The target is a GNAT family N-acetyltransferase from Shewanella.

Target sequence: MLFTIRKGVLTDAAAIVQLEREHINDELIRPVAALHAHSFTLNEVKTLINHHWLVVAEVQGKIIAYVVAAKWAFFSSQPLYRYIIQRIKFADVDGCALSTTNTCQYGPVWIDPSYRGQGIFEALANELKHQVKATYPFMVTFISGDNKRSLAAHKNKAAMHVLEYFTFEQRDYQLLATDNHQSTEAN

Starting minibinder: MEVREAFADVDATEDEIIEAIKMAFFKDFGILDGDDYELVRYEVEPYKDANGFDWLKATGWFREKGQ

Predicted complex (target, then binder):
Amino acid sequence: MLFTIRKGVLTDAAAIVQLEREHINDELIRPVAALHAHSFTLNEVKTLINHHWLVVAEVQGKIIAYVVAAKWAFFSSQPLYRYIIQRIKFADVDGCALSTTNTCQYGPVWIDPSYRGQGIFEALANELKHQVKATYPFMVTFISGDNKRSLAAHKNKAAMHVLEYFTFEQRDYQLLATDNHQSTEAN
Amino acid sequence: MEVREAFADVDATEDEIIEAIKMAFFKDFGILDGDDYELVRYEVEPYKDANGFDWLKATGWFREKGQ
């Protein structure tokens, strides 16, 4: 089945909100443990589309996948994200020190289970990197250590590298980063 | 008058502080196509979080345009 990758637009917002609500516990959508999981509201999705980055995959006019990147300010009302913001200041990628001026938050990502394994994850990541790289050379995400499927996908298909392992509110996470000027090979 | 709080790094510029405040507001009130609300003023104070990290805690006041 052929899929199309494109920027999200405001008329997509209601569909994305519905997908968020229906799949709130999906491992790819929520890299954060369920206790910290929140689905995006309509207003939040519209903000992501207009002021941040949201990329969709479509098949025959239906959204079957999406990925988000956002400036840290979008998430910094939450204590976990404030903790992450401080941790990235101790990290580097290939000798380049990280900070909030050269990184943004990657994620969440969702792919309809019937469309997984078809290169959509890689295509979303590459298009997102292309759109973000003019503003931020790196994206950072964090994934619960329990979420082995998401960890493997991000490391193998989005060229993400572990920056550190950390614990927050008694849960273990991996902090990951990727270079937006390096594309991943499609599989 | 709507009030929102945000956090910025201790070395944030004025533009970065304003952006943080506007993001906190946009999440509750959705997309402002430039015409709904304006930031009237903001205040900044030092803030130390529960993990001992230092921040700037910013408070912004928003008013509907044309009011």

All structures and outcomes here are a structural model's predictions, plausible but never measured.

## Round 1: I31V

Q: The binder's loop residue I31 rests against target K46 and N50. What does trimming it with I31V do?

A: Predicted binding is about the same, and the starting design remains the running best. V31 only grazes target H51, so the old contacts probably add little.

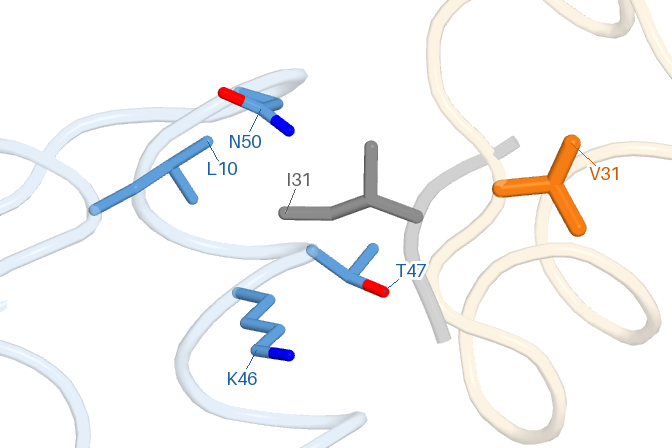
I31V near target K46 and N50, with the old side chain gray, the new one orange and target residues blue. Throughout, dashed lines are the polar contacts of just the one model drawn; the description keeps to bonds found in a majority of the models.

## Round 2: D9G/D28N

Q: Binder loop residue D9 forms a salt bridge with target K89, while the backbone of helix residue D28 hydrogen-bonds to target N43. How does D9G/D28N fare?

A: It is predicted to bind worse. No reliable binding arrangement emerges. Losing the salt bridge is a plausible cause, though either swap could be responsible.

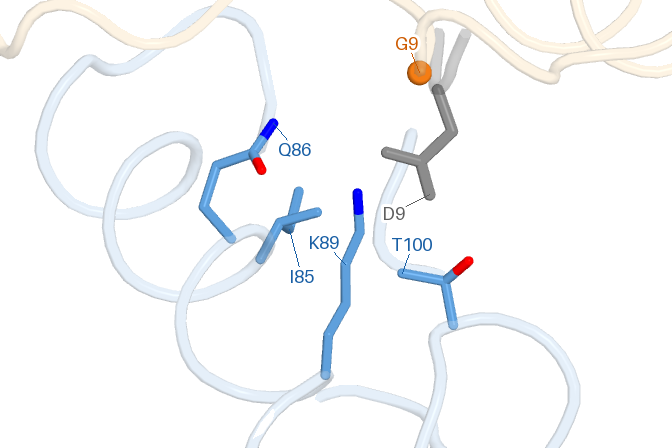
D9G beside target K89 and T100.

## Round 3: D9R/F26Q

Q: D9R/F26Q reverses the charge facing target K89 and replaces a helix phenylalanine that touches target H51 and, through its backbone, T47. What follows?

A: Predicted binding is far weaker, and the binder's placement is uncertain. Arginine may repel K89, and glutamine gives up aromatic packing.

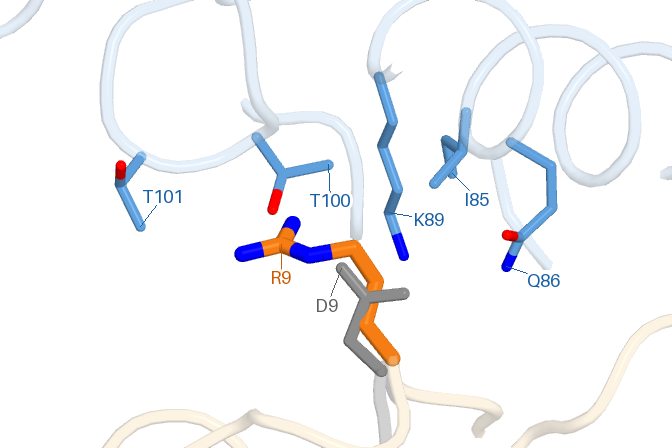
D9R near target K89, laid onto the earlier design's pose.

## Round 4: E19L/M23D

Q: On the binder's helix, E19 forms a salt bridge with target K71, and M23 lies against target H51, H52 and A73. What about E19L/M23D?

A: This design is predicted to bind better and becomes the running best. L19 packs against target H51 and K71, while D23 touches T47 and H52 and hydrogen-bonds to both histidines. Elsewhere, binder F7 and K27 gain backbone hydrogen bonds and F26 loses one. Either the nonpolar packing or the new bonds could explain the gain.

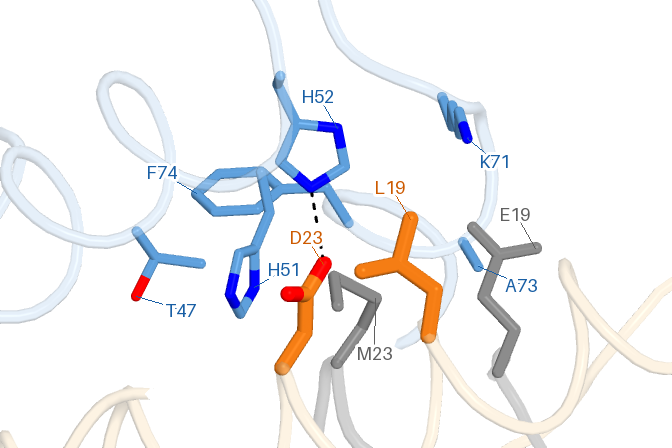
E19L/M23D among target T47, H51, H52 and K71.

## Round 5: D23S/F26Y

Q: Binder D23 now bonds to target H51 and H52, and binder F26 leans on H51. What does D23S/F26Y do?

A: Predicted binding becomes much weaker, with no dependable pose. Serine may be too short for the histidines, or tyrosine's hydroxyl may fit poorly.

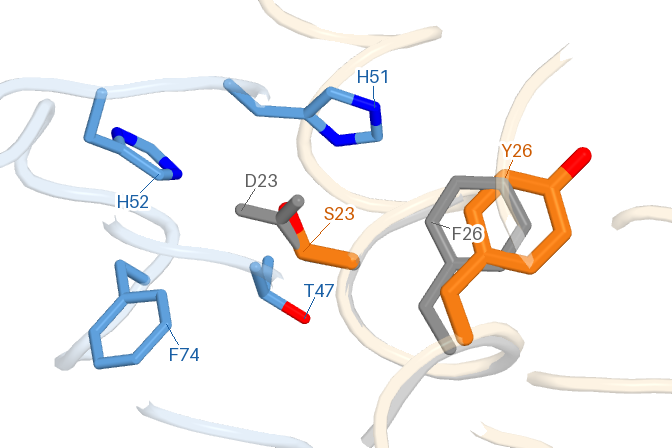
D23S/F26Y near target H51 and H52, laid onto the earlier design's pose.

## Round 6: F26N/G30Y

Q: F26N/G30Y removes the ring beside target H51 and adds one at a loop glycine that brushes target N43. How does the trade go?

A: The variant is predicted to bind far worse, and its contacts cannot be trusted. Asparagine may lose useful packing, while the loop may need glycine's flexibility.

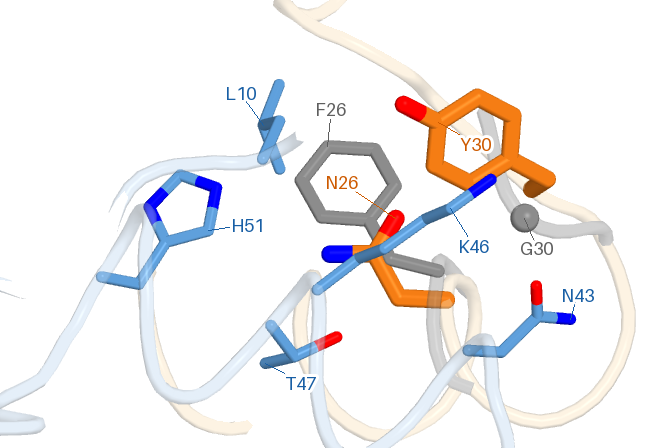
F26N/G30Y with target N43, T47 and H51.

## Round 7: D23L/F53N

Q: Binder D23 meets target T47, H51 and H52, and F53, on the binder's third strand, rests on target Q86. What comes of D23L/F53N?

A: Much weaker predicted binding. The model cannot place the binder with confidence. Leucine cannot keep the side-chain hydrogen bonds and asparagine offers less packing surface, either of which might matter.

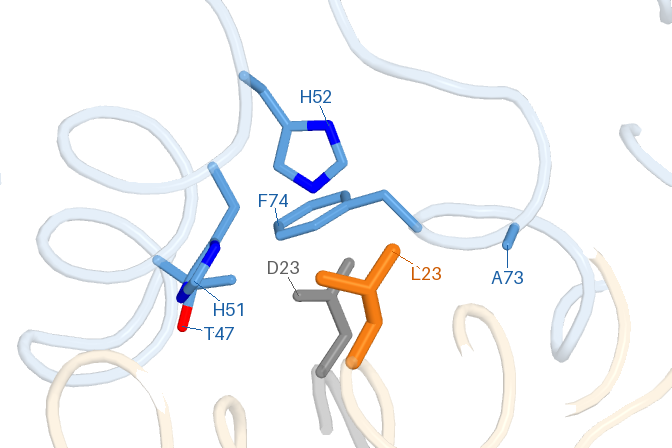
D23L beside target T47, H51 and H52.

## Round 8: D9T/D11H

Q: Binder D9 pairs with target K89 and hydrogen-bonds to T100, while its loop neighbor D11 skims target T101. What happens with D9T/D11H?

A: Predicted binding is weaker, and the pose is unsettled. Threonine cannot form a salt bridge, which again suggests a role for D9's charge, though D11H may contribute.

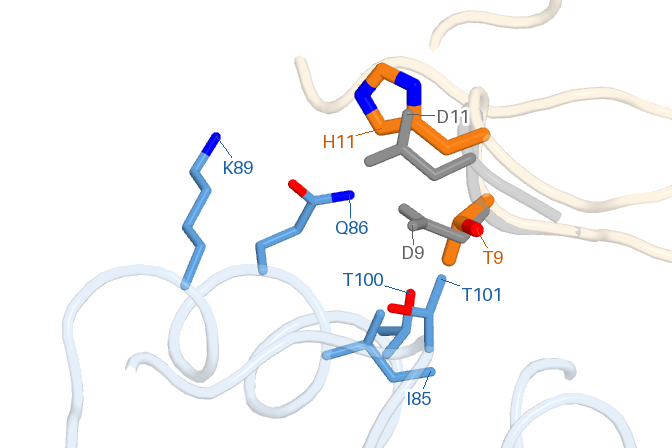
D9T/D11H near target K89, T100 and T101.

## Round 9: V10D/K27Y

Q: Binder loop residue V10 hardly reaches target K89. On the helix, K27 contacts target E44 and F74, with hydrogen bonds to N43 and F74. How does V10D/K27Y do?

A: It is predicted to bind much worse. Without a reliable pose the cause is unclear, but a rigid ring may not fit where flexible lysine does.

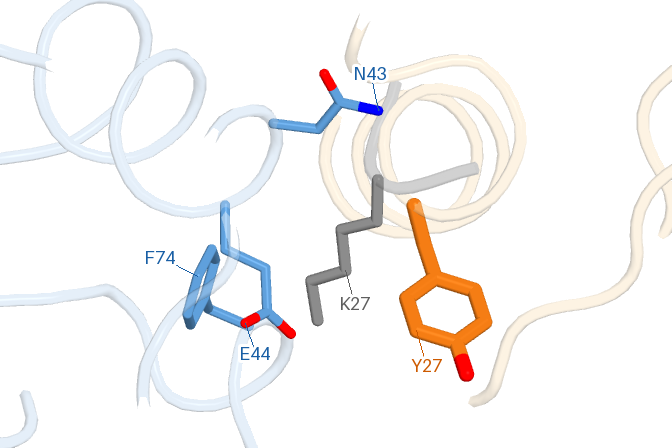
K27Y near target N43, E44 and F74, laid onto the earlier design's pose.

## Round 10: F7Y/D11M

Q: F7, on the binder's first strand, bonds through its backbone to target S76, and binder D11 grazes target T101. What does F7Y/D11M change?

A: Predicted binding gets weaker. Y7 keeps the backbone bond and M11 still grazes T101, so the contacts do not explain the loss.

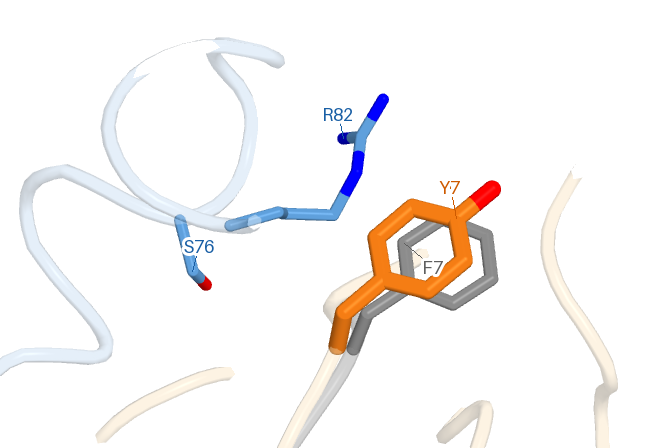
F7Y beside target S76 and R82.

## Round 11: D11K/F53Q

Q: D11K/F53Q flips a charge at the edge of target T101 and replaces the ring against target Q86. Where does that lead?

A: To far weaker predicted binding, with no trustworthy placement. Both polar replacements of F53 accompany large losses, suggesting its ring matters, although neither is tested alone.

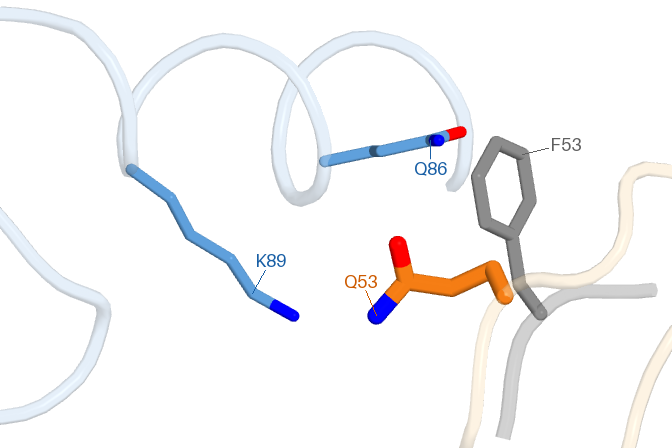
F53Q next to target Q86 and K89.

## Round 12: D9Y/F29N

Q: Binder D9 engages target K89 and T100, while helix residue F29 lightly touches target N43. What about D9Y/F29N?

A: The pair is predicted to bind far worse, leaving the pose in doubt. Tyrosine removes the charge facing K89, and losing F29 might disturb the binder's own packing.

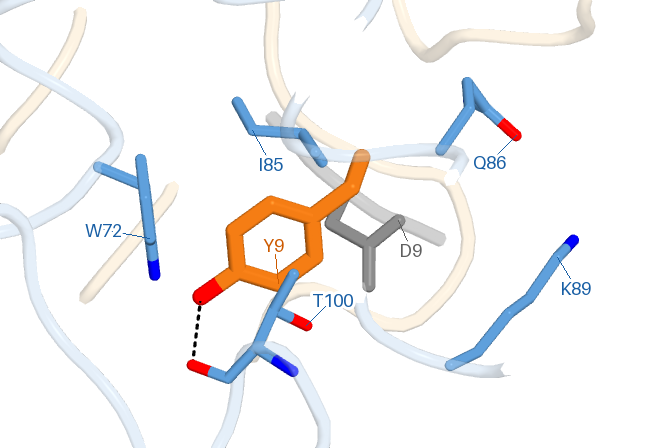
D9Y among target I85, K89 and T100.

## Round 13: E16D/L32F

Q: Binder helix residue E16 only brushes target T100 and Y136, and loop residue L32 sits against target L10. What does E16D/L32F do?

A: Predicted binding is far stronger, making this the running best. D16 forms a salt bridge with target K71, and F32 spreads across target K46, T47 and N50. The shorter acid may be better placed, and the ring offers a broader surface, but their shares cannot be separated.

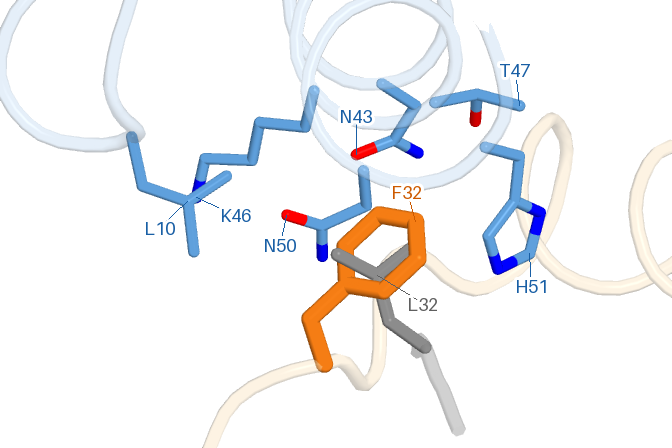
L32F with target L10, K46, T47 and N50.

## Round 14: F7H/G30Q

Q: Binder F7 has its backbone bond to target S76, and G30 just reaches target N43. How does F7H/G30Q fare?

A: Predicted binding is essentially unchanged, so the running best stays. H7 keeps the bond, and Q30 finds no lasting partner. Binder Y47 gains a hydrogen bond to target R82 while F32 loses target T47 and N50, changes that may cancel.

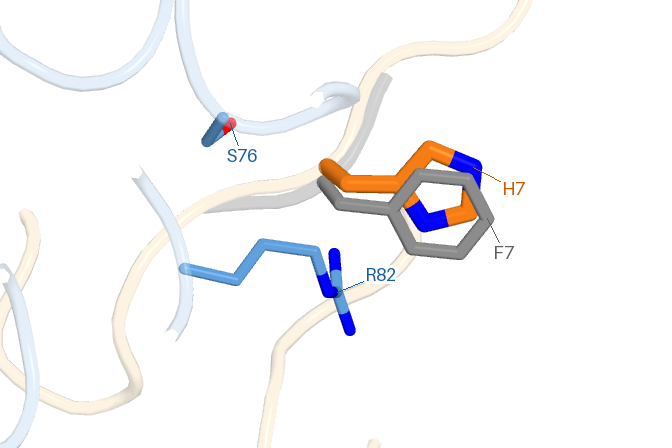
F7H beside target S76 and R82.

## Round 15: D23M

Q: Binder D23 touches target T47 and hydrogen-bonds to H51 and H52. What happens when D23M restores the original residue?

A: The design is predicted to bind far better and becomes the running best. The binder shifts: M23 lies against target T47 and F74, L19 trades target H51 for H52 and A73, and F7 picks up target R82. Flexible, nonpolar methionine probably suits this patch better than a charge does. That hints that E19L drove round 4's gain, though the surrounding design has since changed.

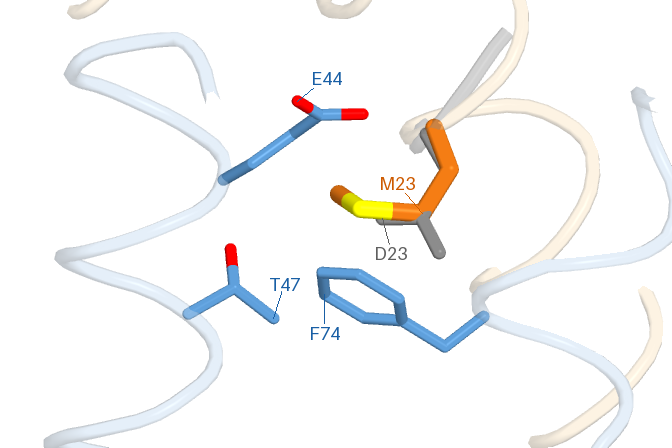
D23M near target E44, T47 and F74, with the old binder laid onto the new pose.

## Round 16: M23V/D33G

Q: Binder M23 rests on target T47 and F74, and loop residue D33 forms a salt bridge with target K46. What does M23V/D33G bring?

A: Weaker predicted binding. V23 keeps target F74 but meets E44 instead of T47. G33 gives up the salt bridge, and binder G34 loses its backbone bond to target N43. Shorter reach at 23 or a looser loop could be responsible.

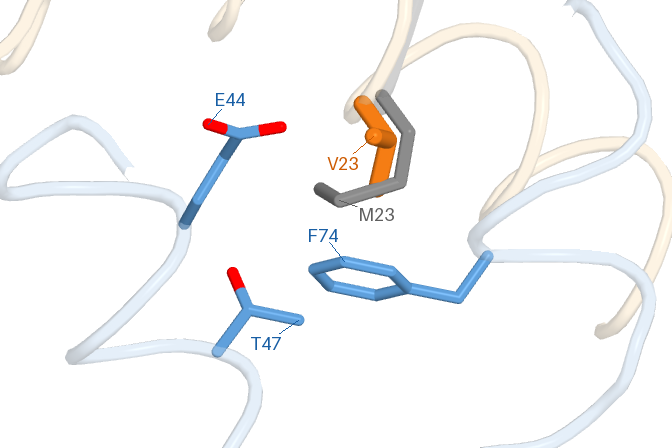
M23V among target E44, T47 and F74.

## Round 17: G34Q

Q: The backbone of binder loop residue G34 hydrogen-bonds to target N43. What does adding a side chain with G34Q do?

A: The variant is predicted to bind worse. Q34 keeps the bond and adds packing against N43, but binder G30 loses its backbone bond to target L42, and D33 its salt bridge to target K46. Glycine probably permits a loop shape that supports both.

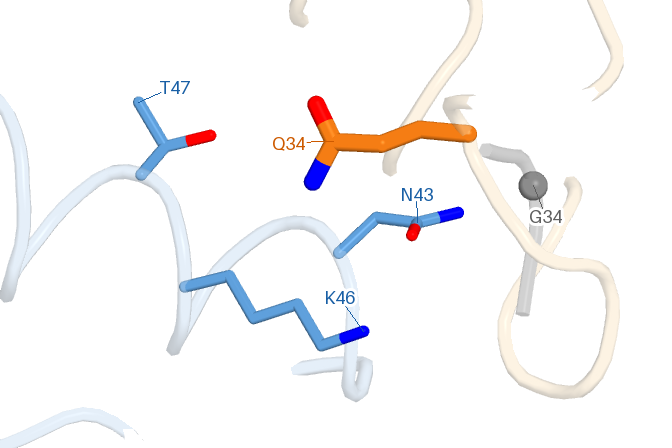
G34Q beside target N43, K46 and T47.

## What the predictions favor

The best design overall comes from round 15. It carries E16D/E19L/L32F and is predicted to bind far better than the start.

Final sequence: MEVREAFADVDATEDDIILAIKMAFFKDFGIFDGDDYELVRYEVEPYKDANGFDWLKATGWFREKGQ

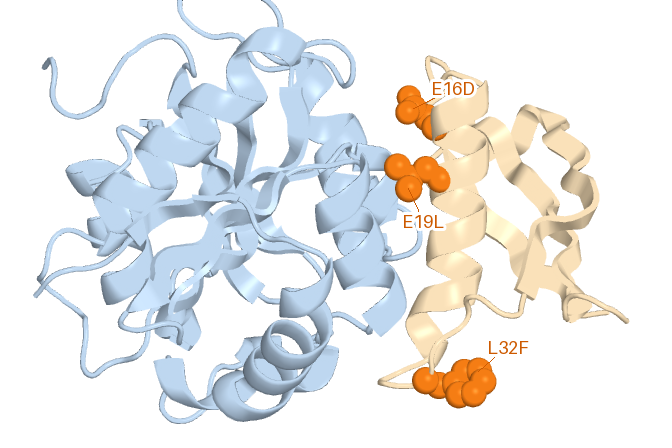
The final complex, with the target pale blue, the binder pale orange and side chains that differ from the start as orange spheres.

On the binder's helix, the predictions favor nonpolar side chains facing target F74: leucine at 19, which also reaches H52, K71 and A73, and methionine at 23, which reaches T47. The preference for methionine over aspartate is the clearest, since a single swap isolates it. On the strands, aromatic F7, F53 and W55 together cover target R82, I85 and Q86, though W55 is never varied.

Around this packing, the predictions favor acids opposite the target's lysines: binder D9 with K89, D16 with K71, and D33 and D35 with K46. Binder G30 and G34 make backbone bonds to target L42 and N43, and glycine is preferred to glutamine at 34. F32 arrives with a large predicted gain but is not among the final pose's main contacts, so its role is uncertain.

The swaps to avoid are those that remove the acid at 9, put polar groups at 26 or 53, or replace K27 with a bulky ring. Each accompanies weaker predicted binding, although always alongside a second swap.